# Recognizing a mixed polar and nonpolar site on an ankyrin repeat protein

A site that mixes aromatic and aliphatic side chains with charged groups and exposed loop backbone poses a double problem. A binder must cover the nonpolar surface while giving nearby polar groups partners to replace the water they lose. Here the site belongs to a bacterial ankyrin repeat domain-containing protein, and the binder is an 84-residue minibinder. All structures and effects on binding come from computation rather than measurement.

Target sequence: MVKEFVIAAHGNLEKTKVMLAAEPGLVNATWDWGGGDFEQAIGGAGHMGRKDIADFLISQGARMDIFVAAMLGDLDLVKAWLQAQPHQATARGPHGIPLLVHAQMGAKNGVKEASGVVEFLQSMAASQKA

Starting binder: SEERRRRIADLFIRVNWEVLSKVLREVQDEVPDDEFADIYMLALDGHKRLFARQIAANPGLEVDEEAIVQALLRRIREARRAAQ

Folding the sequences together gives this model.
């Protein structure tokens, strides 16, 4: 059930809604893909650039992280997170998918503000060489 | 049939993330963050093509996930070498 729900959140909004209505406890349930690759439903929506699924899950009490914030294009939140936890600039989310890629997937799927997060993360990486 | 198409679609999505979890984690230390989006898209497309081949060859809907994992790893590594 948890695995099926996490999978649904990668691309199927209607199945995500149906499953969560039947079992509300799934909202923050975590699947281990093996070797510590832990993923919640909102994580799948994050790296797939699915703002519609992420927004739905947040409305239902899903916990957010920096990866989802990057996909959603919330630059202020990303900056605040990195100020508090600088090591997350090089962190990888589910499946080893980088923070930068989450923002890129949001931008690719039409989340316009995510382009600003892409630019910010790229400029920060360039500044670290100086 | 419509039922068969639905079963194939559900199987595709489930197998996709079983496979991609293994593949992307296997290569994560080899691929820089700024190249990872290309590898991610290559893996998604490659899985789609390899899965379709297995379904075409096996009407019983049995899928050899490990064969897909190994084929994707080869394709990713070949693509990276070709880009050098």
């Amino acid at each position: 059930m948890v695995k099926e729900f996490v999978i649904a959140a990668h691309g199927n909004l209607e199945k995500t809604k149906v499953m969560l209505a039947a079992e509300p406890g799934l909202v923050n349930a975590t699947w281990d893909w093996g070797g510590g690759d832990f993923e919640q439903a909102i994580g799948g929506a994050g790296h797939m650039g699915r703002k519609d699924i992420a927004d739905f899950l947040i409305s239902q009490g899903a916990r957010m992280d920096i990866f989802v914030a990057a996909m959603l294009g919330d630059l202020d939140l990303v900056k605040a997170w990195l100020q508090a936890q600088p090591h997350q600039a090089t962190a990888r989310g589910p499946h080893g998918i980088p923070l930068l890629v989450h923002a890129q997937m949001g931008a690719k799927n039409g989340v316009k503000e995510a382009s600003g997060v892409v630019e910010f993360l790229q400029s920060m990486a360039a500044s670290q060489k100086a | 049939s419509e039922e068969r198409r639905r079963r194939i679609a559900d199987l595709f999505i489930r197998v996709n993330w079983e496979v991609l979890s293994k593949v992307l984690r296997e290569v994560q230390d080899e691929v820089p963050d700024d190249e990872f989006a290309d590898i991610y898209m290559l893996a998604l497309d490659g899985h789609k093509r390899l899965f379709a081949r297995q379904i075409a060859a096996n009407p019983g809907l049995e899928v050899d996930e490990e064969a897909i994992v190994q084929a994707l790893l080869r394709r990713i590594r070949e693509a990276r070498r070709a880009a050098q």

The binder's first helix runs past target I7, W33 and a glycine-rich loop, while its second lies against target I97, P98 and V101. Each mutant is made from the current lead, initially this design, and compared with it.

## 1. E18Q and M41E

Binder E18, in helix 1, forms a salt bridge with target K3 and rests on W33. M41, in helix 2, lies against target K108. The mutant outperforms the starting design in silico, and both mutations are carried forward.

Q18 keeps the target W33 contact and hydrogen bonds to K3, while E41 pairs with target K108. That new salt bridge may outweigh contacts lost at target G35 and R92, though the two mutations' effects cannot be separated.

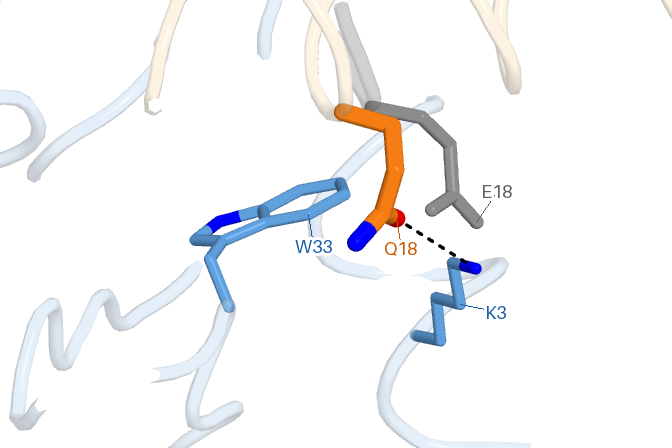
E18Q beside target K3 and W33, with the old side chain gray, the new one orange and target residues blue. Dashes in these pictures mark polar contacts in a single prediction; the text goes by what most predictions agree on, which may be fewer bonds.

## 2. S21P and A37D

S21, in helix 1, touches target W33 and hydrogen bonds to target D37. A37, in helix 2, grazes target V101 and Q104. The pair is predicted to be deleterious.

The binder docks differently, with P21 on target H95 and the new aspartate bridging to target K15, close to the like-charged E4. Proline removes a hydroxyl and tends to distort helices, which may contribute.

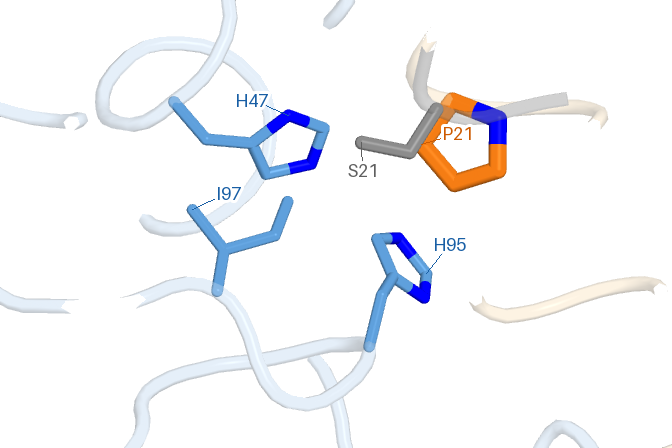
S21P near target H47, H95 and I97, with the old binder laid onto the new pose.

## 3. F36I and A37Y

F36, in helix 2, covers target I97, P98 and V101, while neighboring A37 hardly reaches the target. This mutant is expected to be a much weaker binder.

No reliable binding arrangement emerges. Isoleucine may cover the patch less well than a flat ring, or tyrosine may crowd the interface.

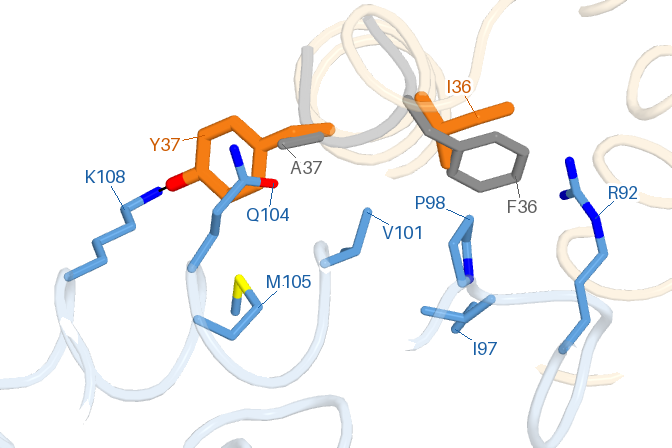
F36I and A37Y with target I97, P98, V101 and Q104.

## 4. S21D and Q28E

S21 hydrogen bonds to target D37, and the backbone of Q28, later in helix 1, bonds to target R92. In silico, the mutant underperforms by a wide margin.

Its placement is uncertain. Repulsion between the new aspartate and target D37 is a plausible cause.

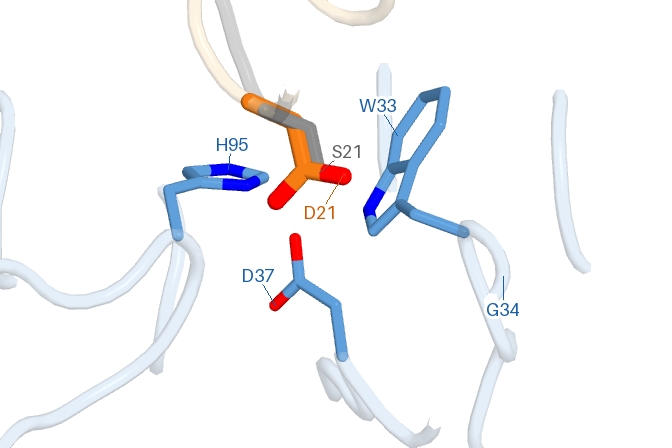
S21D laid onto the earlier design's pose, near target W33, G34, D37 and H95.

## 5. L24I and E41V

L24, in helix 1, sits against target H95 and I97, and E41 pairs with target K108. The prediction is strongly deleterious.

I24 keeps both contacts and adds target G96, but V41 only brushes K108. Binder Q18 also loses its bond to target K3, and binder R25 its contact with H95. The missing salt bridge and these secondary losses probably outweigh the added packing.

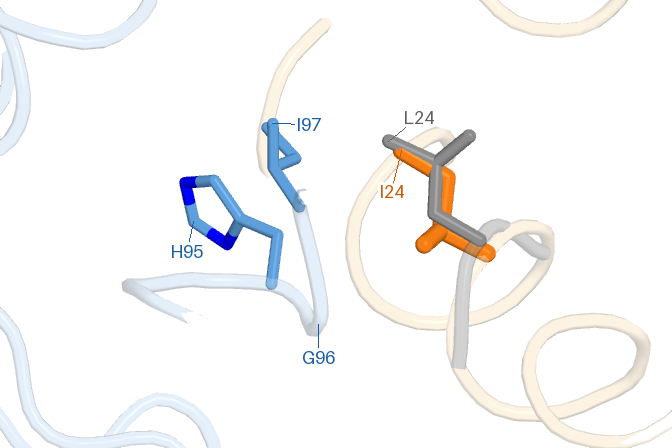
L24I with target H95, G96 and I97.

## 6. Q18L and F36Y

Q18 bonds to target K3 and touches W33, while F36 occupies the nonpolar patch around target P98. Much weaker binding is expected.

L18 retains only the target W33 contact. Y36 stays on the patch, reaches target R92 and hydrogen bonds to the backbone of H95 and G96. The lost K3 bond or the cost of desolvating a hydroxyl may offset these gains, so extra contacts need not mean a better design.

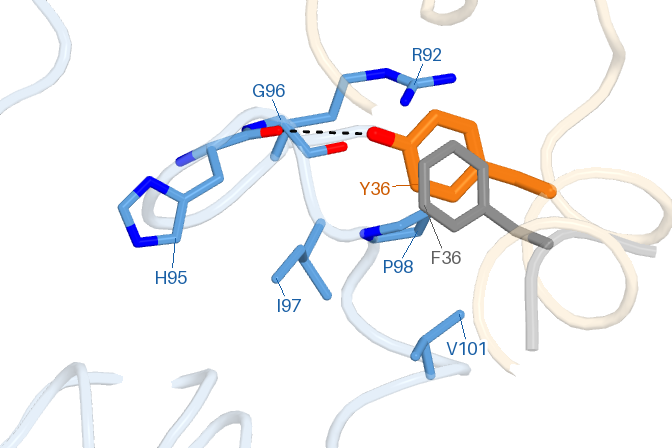
F36Y among target R92, H95, G96, I97, P98 and V101.

## 7. L24A and A37Q

L24 contacts target H95 and I97, whereas A37 just skims target V101 and Q104. The mutant greatly underperforms the current lead in silico.

It cannot be placed with confidence. Alanine probably leaves a gap where leucine fitted, although glutamine may share the blame.

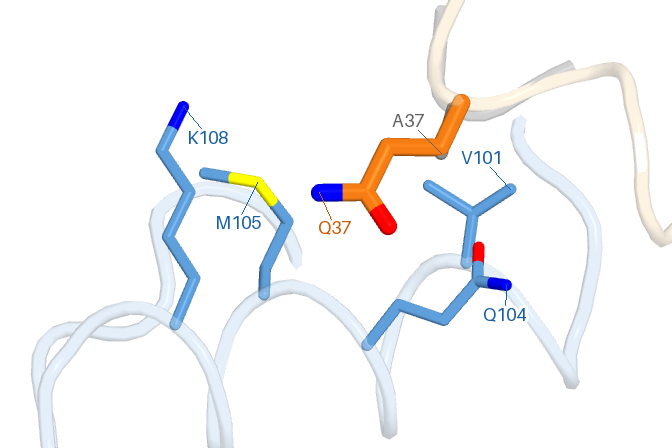
A37Q with target V101, Q104, M105 and K108.

## 8. A37D and E41M

A37 lies at the edge of target V101 and Q104, and E41 holds the salt bridge to target K108. Together the mutations are predicted to be highly deleterious.

The binder shifts, bringing M41 onto target I7 and its aspartate against target A8 and K15. Both A37D mutants relocate and pair with K15, suggesting that a short carboxylate suits the original surroundings poorly.

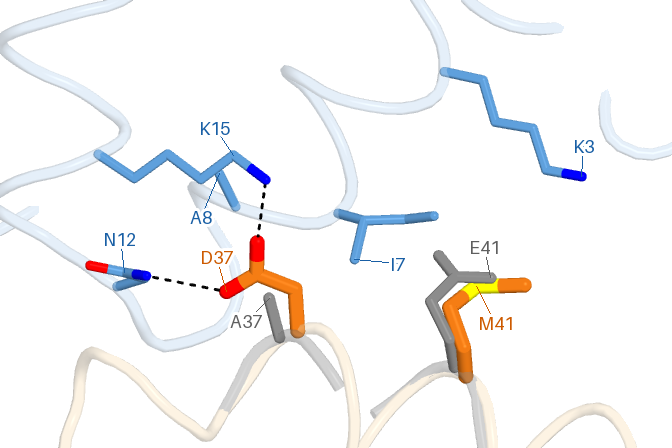
A37D and E41M near target I7, A8 and K15, with the old binder laid onto the new pose.

## 9. L24F and V31E

L24 rests on target H95 and I97, and V31, in the loop between the helices, makes glancing contact with target R92. A far weaker binder is expected.

There is no dependable complex to interpret. Phenylalanine may be too bulky for leucine's place, and the glutamate's effect is unresolved.

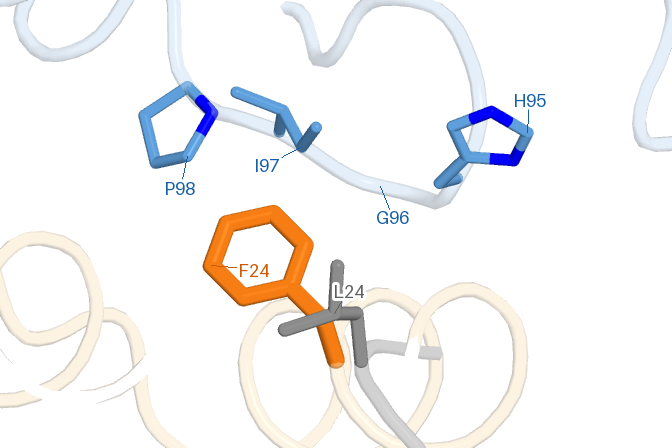
L24F laid onto the earlier design's pose, beside target H95, G96, I97 and P98.

## 10. Q18A and F36L

Q18 engages target K3 and W33, and F36 spans target I97, P98 and V101. This combination underperforms severely in silico.

The binding mode is left undefined. Both side chains shrink, which could loosen the hold of both helices at once.

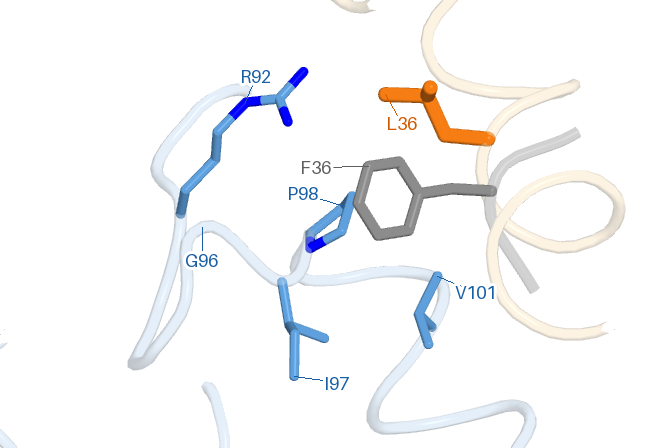
F36L with target R92, G96, I97, P98 and V101.

## 11. I13L and F36Y

I13, in helix 1, leans on target I7, while F36 covers the patch around target P98. The pair is predicted to be strongly deleterious.

L13 scarcely reaches target I7, and Y36 keeps the ring's contacts, this time without backbone hydrogen bonds. An unsatisfied hydroxyl may be costly, but these modest changes do not fully explain so large a drop.

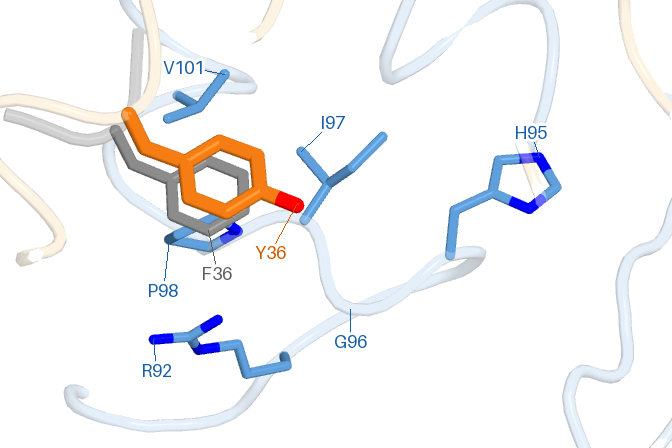
F36Y beside target H95, G96, I97, P98 and V101.

## 12. I13E and A37L

I13 contacts target I7, and A37 only grazes target V101 and Q104. The mutant is expected to be a stronger binder and becomes the current lead, with both mutations retained.

E13 still touches target I7 and adds a salt bridge to K15. L37 nestles against target V101, Q104, M105 and K108. Leucine seems to supply nonpolar bulk of a suitable size, which aspartate, glutamine and tyrosine do not, although either mutation could account for the gain.

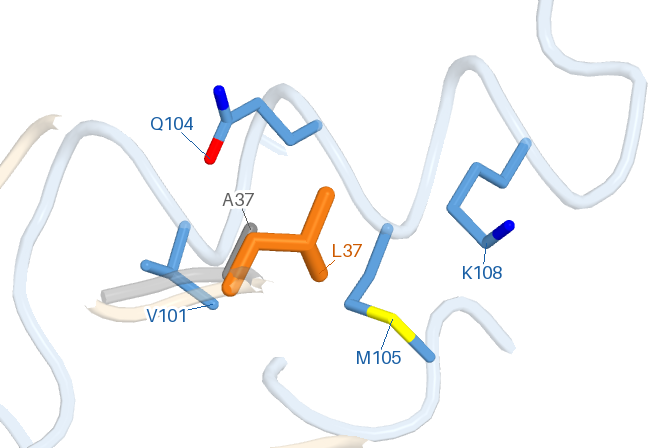
A37L with target V101, Q104, M105 and K108.

## 13. R25S and F36I

R25, in helix 1, hydrogen bonds to the backbone of target G34 and G35 and lies against D37 and H95. F36 sits on target I97, P98 and V101. In silico, the mutant falls far below the current lead.

No trustworthy arrangement is found. Serine is probably too short to reach the glycine loop, but F36I also appears in mutant 3 and may contribute.

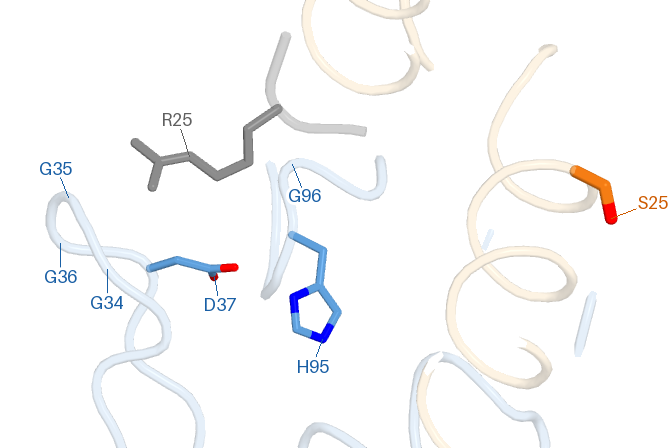
R25S laid onto the earlier design's pose, near target G34, G35, D37 and H95.

## 14. W17F and Y40N

W17, in helix 1, touches target H10, W33, H47, M48 and H95. Y40, in helix 2, hydrogen bonds to the side chain and backbone of target H47 and contacts I97, V101 and M105. Binding is expected to be far weaker.

F17 loses target H47 and H95, and N40 merely brushes target I97. Bonds from binder Q18 to K3 and binder R25 to G34 also disappear. The smaller residues probably leave the middle of the interface underfilled.

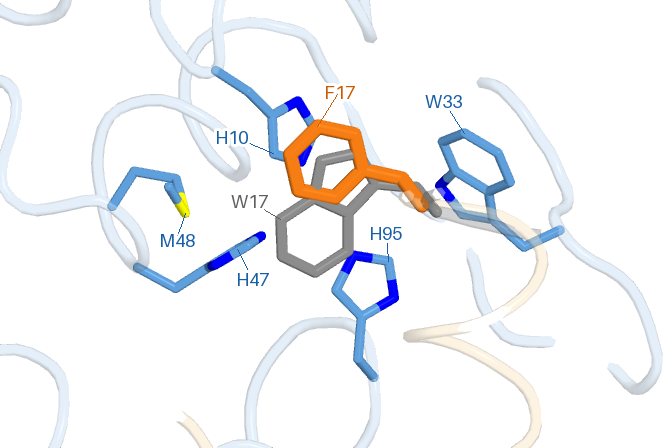
W17F among target H10, W33, H47, M48 and H95.

## 15. W17L and F36W

W17 lies among the target's histidines, W33 and M48, and F36 rests on target I97, P98 and V101. The mutant underperforms heavily in silico.

L17 gains target I7 but gives up H47, M48 and H95. W36 adds target G96, while binder L37 loses target V101. Leucine probably fills too little of its site, and the larger ring may displace its neighbor.

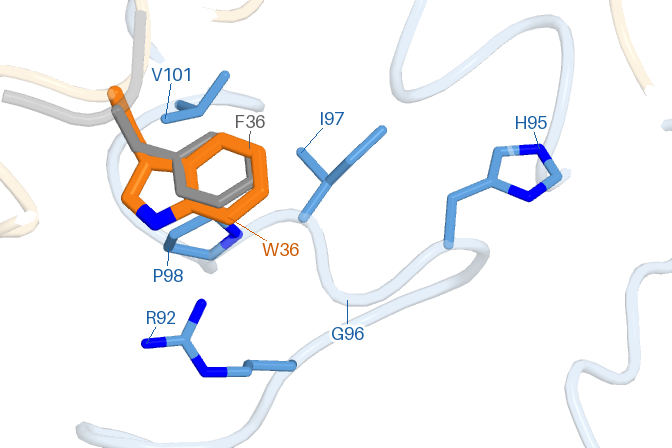
F36W with target G96, I97, P98 and V101.

## 16. R14E and Q28R

In helix 1, R14 makes a backbone hydrogen bond to target K3. Q28 makes one to target R92 and also lies against it. The pair is predicted to be roughly neutral and is not adopted.

E14 trades its backbone bond for a salt bridge to target K3 and contacts with K3 and I7. R28 keeps only the backbone bond to target R92. Gains and losses may cancel.

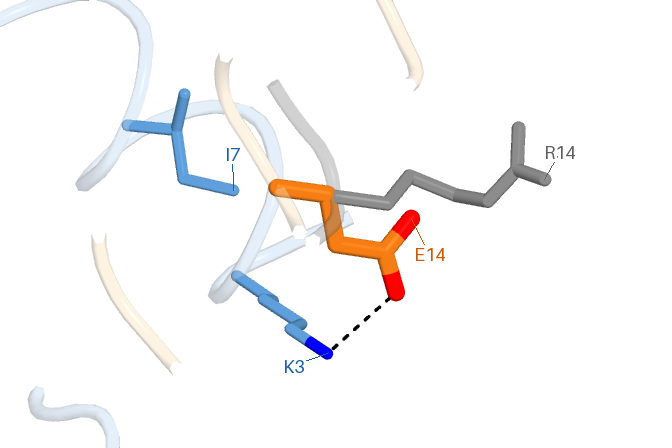
R14E beside target K3 and I7.

## The resulting design

The best design is mutant 12, carrying I13E, E18Q, A37L and M41E. It far outperforms the starting binder in silico, and its interface is predicted with confidence.

Final binder: SEERRRRIADLFERVNWQVLSKVLREVQDEVPDDEFLDIYELALDGHKRLFARQIAANPGLEVDEEAIVQALLRRIREARRAAQ

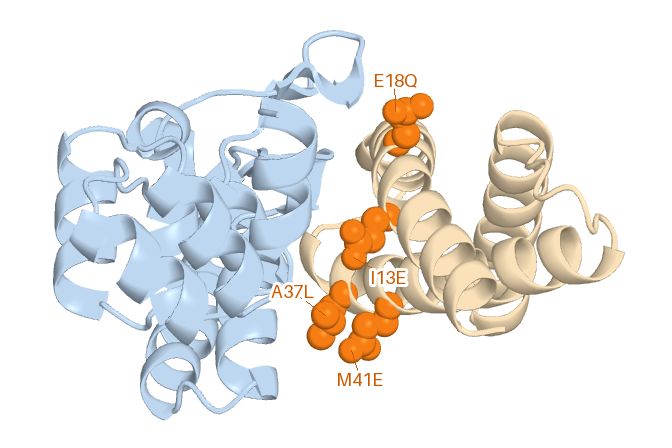
The final complex, with the target pale blue, the binder pale orange and the side chains that differ from the start as orange spheres.

## What this target asks of a binder

The predictions favor an aromatic core: binder W17 among the target's histidines and W33, F36 on the patch around target P98, and Y40 bonded to target H47. Leucines at binder positions 24 and 37 extend this packing. Binder S21 and R25 offer a small hydroxyl and a long hydrogen bond donor to the target's G34–D37 segment.

Around this core, the predictions favor polar partners for the target's basic residues: binder E13 for K15, D33 for R92, E41 for K108 and neutral Q18 for K3.

They disfavor mutants that shrink binder W17, R25 or Y40, replace L24 or F36 even conservatively, put proline or aspartate at 21, put polar residues at 37, or make 18 or 41 nonpolar. Because every mutation is tested alongside another, these preferences for single positions remain inferences.